The target is a bacterial polymerase nucleotidyl transferase domain-containing protein.

Target sequence: MSKPSLTRDEAIRRLQTVEPEIRRLGVRRLALFGSVLRNEARPDSDVDVLVEFAPAEKTFDRFMALADLLEDTLEHRVEVVTTEALSPFIGPHILAEATDVLRAA

Starting minibinder: SPELVYVFRTEDGELVVSDDDDLEVFGLEPDEWQIFRSERSLRRLARLERDPEARAAFLEAADRLAARRAAQ

All structures and binding effects here are computed, and only experiments could confirm them.

Carrying Leu48→Phe, the binder is predicted to attach about as firmly as the starting design, which remains the incumbent. Either side chain rests against target His93 from the binder's first helix, and the ring finds no further partner.

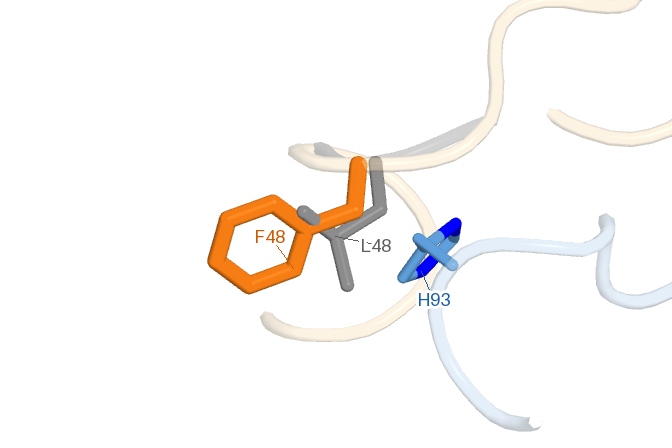
Leu48→Phe beside target His93, with the old side chain gray, the new one orange and target residues blue. Throughout, dashed lines are the polar contacts of just the one model drawn; the text goes by what most predictions agree on, which may be fewer bonds.

Arg9→Tyr leaves predicted binding about unchanged and is not kept. The arginine, on the binder's first strand, only grazes target Pro88, and the tyrosine makes no lasting contact, so little seems to be at stake.

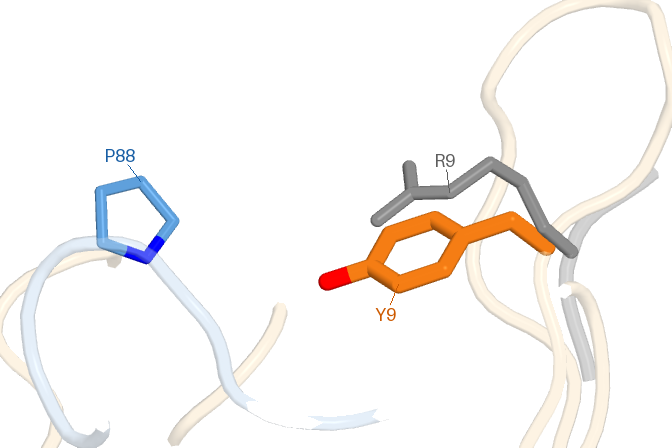
Arg9→Tyr near target Pro88.

With Phe36→Leu and Ser41→Asp introduced, predicted affinity falls sharply, and both are dropped. In the incumbent, third-strand Phe36 and first-helix Ser41 lie against target Glu79, and the serine hydrogen-bonds to target Asp48. The variant cannot be placed reliably. An aspartate may be repelled by these acids, but its effect cannot be separated from the loss of the ring.

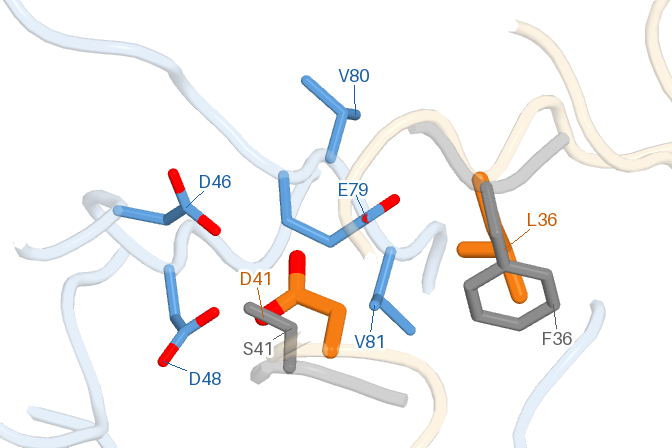
Phe36→Leu and Ser41→Asp laid onto the earlier pose, with target Asp46, Asp48 and Glu79.

Asp31→Ile with Arg37→Pro is likely a major setback, and the incumbent stays. Binder Asp31 touches target Glu84. Binder Arg37, in the loop after the third strand, forms a salt bridge with target Glu71 and backbone hydrogen bonds to target Arg77 and Glu79. Proline lacks both the charge and a backbone NH, making it the plausible culprit, though the mutations come together and the variant's pose is uncertain.

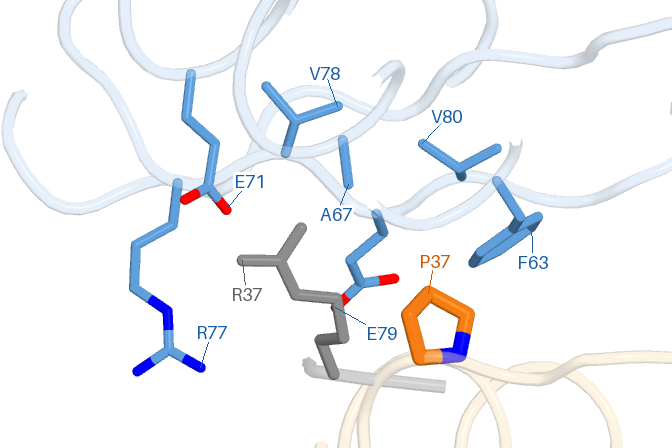
Arg37→Pro among target Glu71, Arg77 and Glu79.

Carrying Val7→Phe, the binder is expected to hold with about equal firmness, so valine stays. This first-strand valine leans on target Phe89, while the larger ring has no consistent partner. The contact appears dispensable.

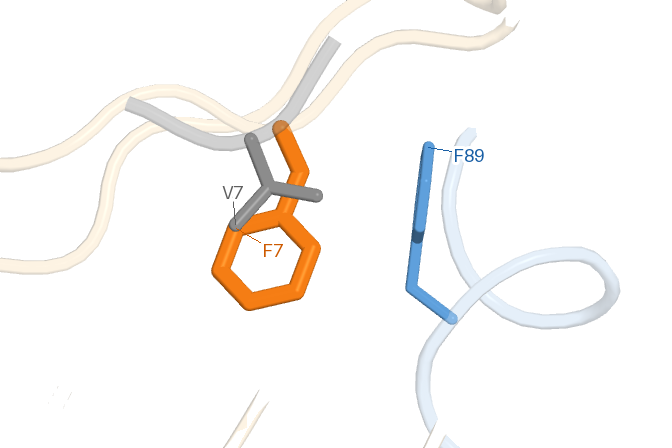
Val7→Phe near target Phe89.

Leu45→Phe strengthens predicted binding and gives a new incumbent. From the first helix, leucine meets target Ile90 and Ile94; phenylalanine keeps both and also reaches target Val81, probably filling this hydrophobic patch more completely. Elsewhere, binder Phe26 and Trp33 gain contact with target Phe60, and binder Ser41 hydrogen-bonds to target Glu79.

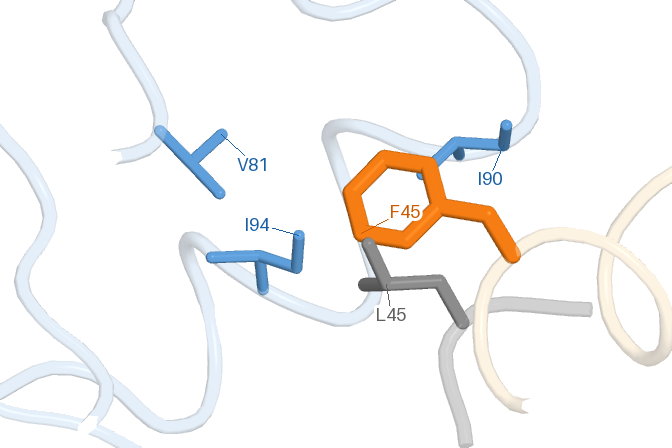
Leu45→Phe against target Val81, Ile90 and Ile94.

With Trp33→Phe introduced, computed affinity falls, and the mutation is set aside. The third-strand tryptophan spreads across target Lys58, Thr59, Phe60 and Phe63, whereas phenylalanine retains only the backbone hydrogen bond to Lys58. In this pose, the smaller ring apparently cannot cover the same surface.

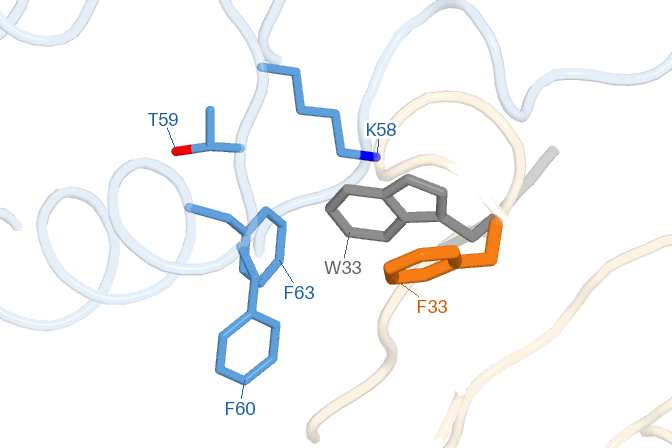
Trp33→Phe with target Lys58, Thr59, Phe60 and Phe63.

Phe45→Leu with Arg50→Lys is likely a setback and is not adopted. Binder loop position 50 touches target Phe89 with either basic side chain, but Leu45 keeps only target Ile90, giving up Val81 and Ile94. The thinner hydrophobic contact may explain the loss, although the lysine could contribute.

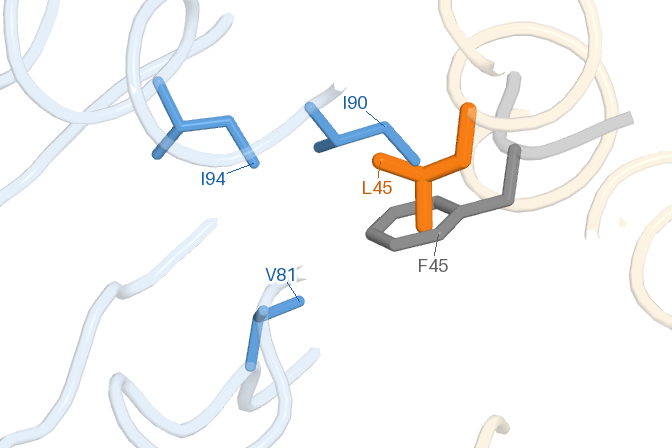
Phe45→Leu beside target Val81, Ile90 and Ile94.

Carrying Pro30→His and Ser41→Arg, the binder is predicted to attach about as firmly as the incumbent, which stands. Arg41 exchanges the serine's hydrogen bond to target Glu79 for a salt bridge with target Asp48 and contact with target Phe33. However, binder Arg44 loses its own bridge to Asp48, and His30 gives up the proline's backbone hydrogen bond to target Lys58. Gains and losses may cancel.

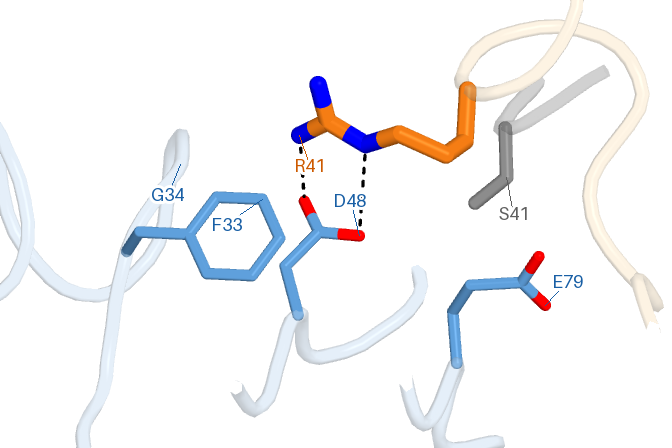
Ser41→Arg with target Phe33, Asp48 and Glu79.

Asp31→Tyr leaves modelled binding essentially unchanged and is not carried forward. Both residues sit against target Glu84 from the start of the binder's third strand, so removing an acid beside the glutamate brings no evident benefit here.

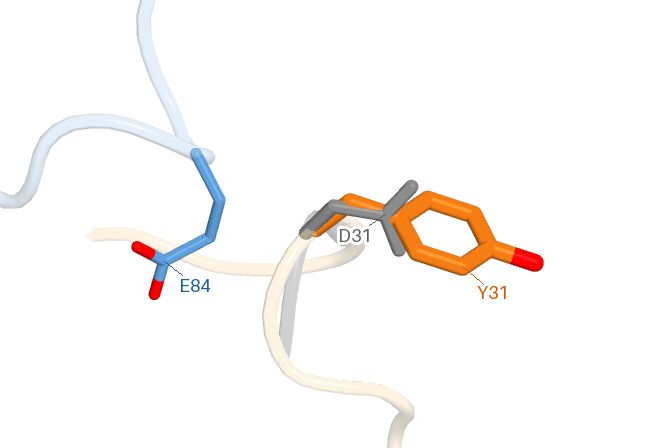
Asp31→Tyr next to target Glu84.

With Glu3→Asp and Leu4→Arg introduced, predicted affinity rises, and this variant becomes the incumbent. Both lie in the binder's N-terminal loop. Asp3 brushes target Arg77 where the glutamate had no regular partner, and Arg4, like the leucine, only skims target Met64. Binder Phe58 gains contact with target Ile90, but these small changes do not clearly explain the improvement.

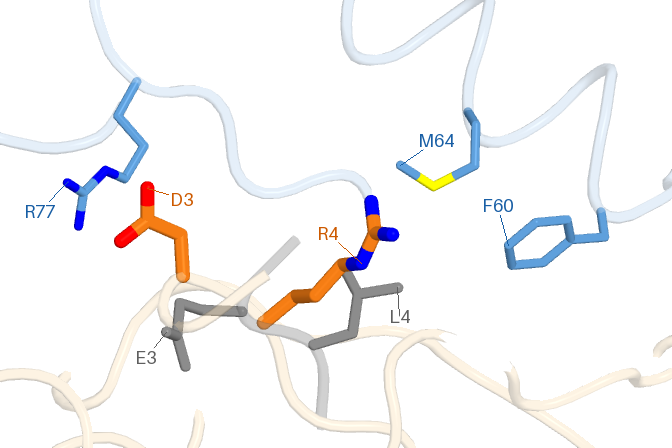
Glu3→Asp and Leu4→Arg near target Phe60, Met64 and Arg77.

Gln34→Met with Phe45→Leu is likely a wash, and neither is kept. Third-strand Gln34 hydrogen-bonds to target Thr82 and the backbone of target Val80, and touches target Phe63 and Ala85; methionine retains only the Ala85 contact. Leu45 again loses target Val81 and Ile94. The contacts do not explain why this costs so little, and they show that the advantage of Phe45 may depend on its surroundings.

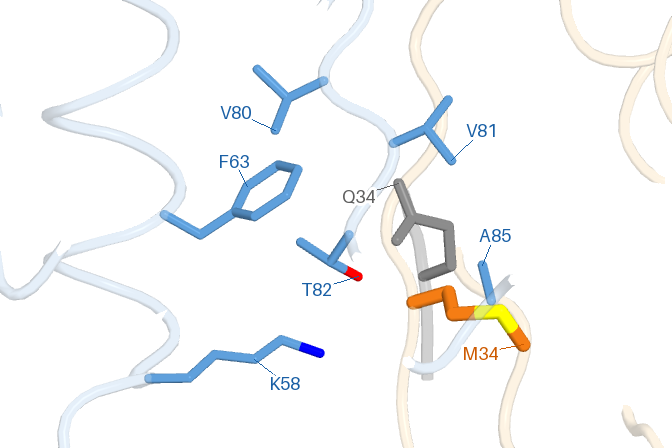
Gln34→Met with target Phe63, Val80, Thr82 and Ala85.

Carrying Asp31→Leu and Trp33→Phe, the binder is expected to attach far more firmly, and it takes over as the incumbent. The pose shifts. Leu31 leaves the aspartate's place against target Glu84 and lightly touches target Lys58. Phe33 lies against target Phe60 and Phe63, and its backbone now hydrogen-bonds to target Thr82 instead of Lys58, pairing with the target's strand. Binder Arg4 gains salt bridges to target Asp68 and Glu71, and binder Tyr6 meets target Met64. Since Trp33→Phe alone lowered predicted affinity in an earlier round, the benefit seems to depend on context, perhaps Leu31 or the changed N-terminal loop.

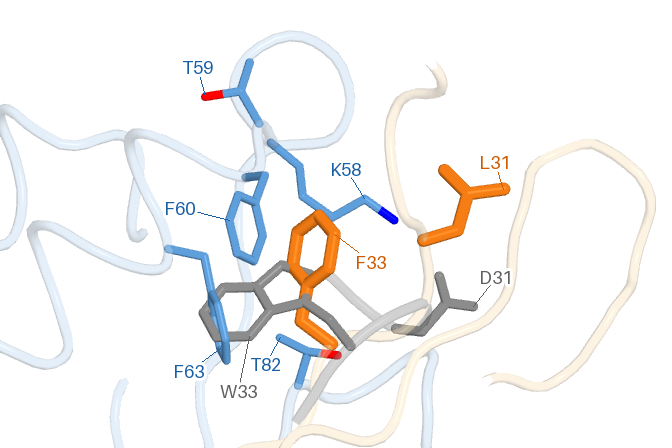
Asp31→Leu and Trp33→Phe, with the old binder laid onto the new pose, near target Lys58, Phe60, Phe63 and Thr82.

Arg4→Ile with Leu23→Pro greatly weakens predicted binding, and both are discarded. Isoleucine cannot replace the arginine's salt bridges to target Asp68 and Glu71, while the proline, in a binder loop, loses the leucine's contact with target Phe60. Either loss could matter in the shifted pose.

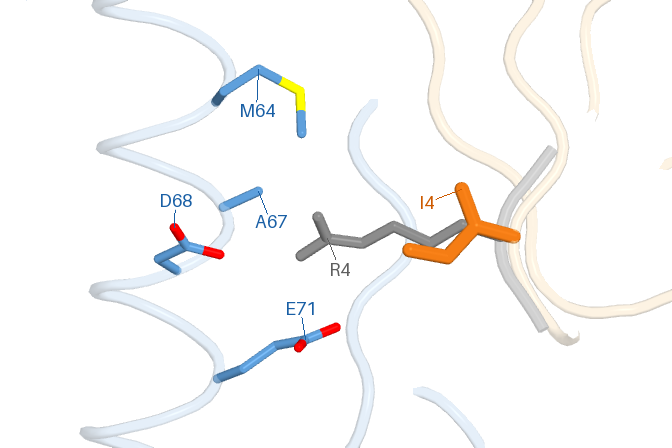
Arg4→Ile near target Asp68 and Glu71.

With Glu32→Gly introduced, computed affinity rises, making this the incumbent. The third-strand glutamate presses against target Glu84 and Ala85, while glycine only grazes them and target Thr82. Binder Arg9 now touches Ala85 and hydrogen-bonds to its backbone. Removing the side chain may relieve charge repulsion with Glu84 and make room for the arginine.

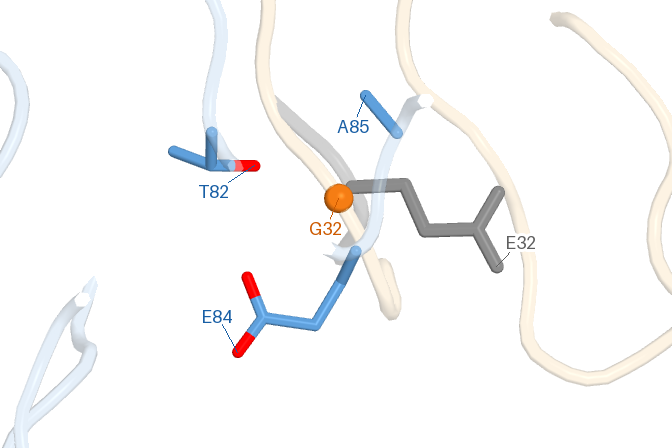
Glu32→Gly beside target Thr82, Glu84 and Ala85.

Arg9→Val is likely a wash, so the incumbent is retained. Valine still touches target Ala85 but loses the hydrogen bond to its backbone. This suggests that the bond is not the main reason glycine helps at binder position 32.

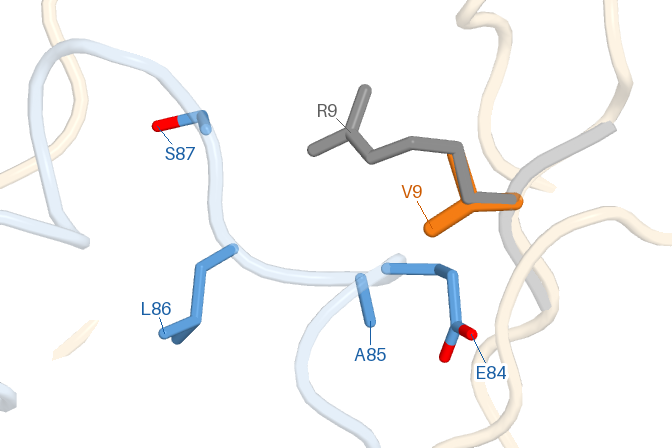
Arg9→Val near target Glu84, Ala85 and Leu86.

The best design overall carries Glu3→Asp, Leu4→Arg, Asp31→Leu, Glu32→Gly, Trp33→Phe and Leu45→Phe. It is predicted to bind far better than the starting design, with a confidently modelled interface.

Final minibinder: SPDRVYVFRTEDGELVVSDDDDLEVFGLEPLGFQIFRSERSLRRFARLERDPEARAAFLEAADRLAARRAAQ

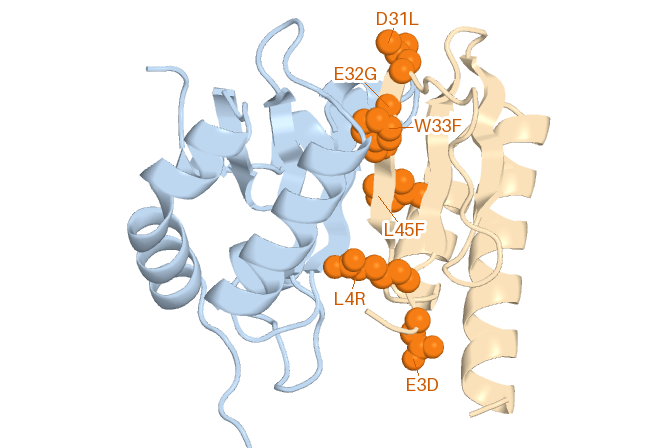
The final complex, with the target pale blue, the binder pale orange and side chains that differ from the start shown as orange spheres.

The predictions favor a binder that lays its third strand along the target's strand, with backbone hydrogen bonds from binder positions 33, 35 and 37 to target Thr82, Val80 and Glu79. Hydrophobic side chains flank this pairing. On one side, binder Phe33 covers target Phe60 and Phe63, helped by Phe8, Leu23 and Val25 around Phe60; phenylalanine is favored at 33 only in the shifted pose, where it comes with Leu31. On the other, binder Phe45 spans target Val81, Ile90 and Ile94 more fully than leucine does.

The target's acids appear to want basic or neutral partners: binder Arg4 at Asp68 and Glu71, binder Arg37 at Glu71, binder Ser41 at Glu79, and glycine at binder position 32 beside Glu84. Extra aromatic bulk at binder positions 7, 9, 31 and 48 brings no predicted gain. The changes to avoid are proline at binder position 23 or 37, an acid at 41, and loss of Arg4 or Phe36, with the caveat that each of these large predicted losses involves a second mutation.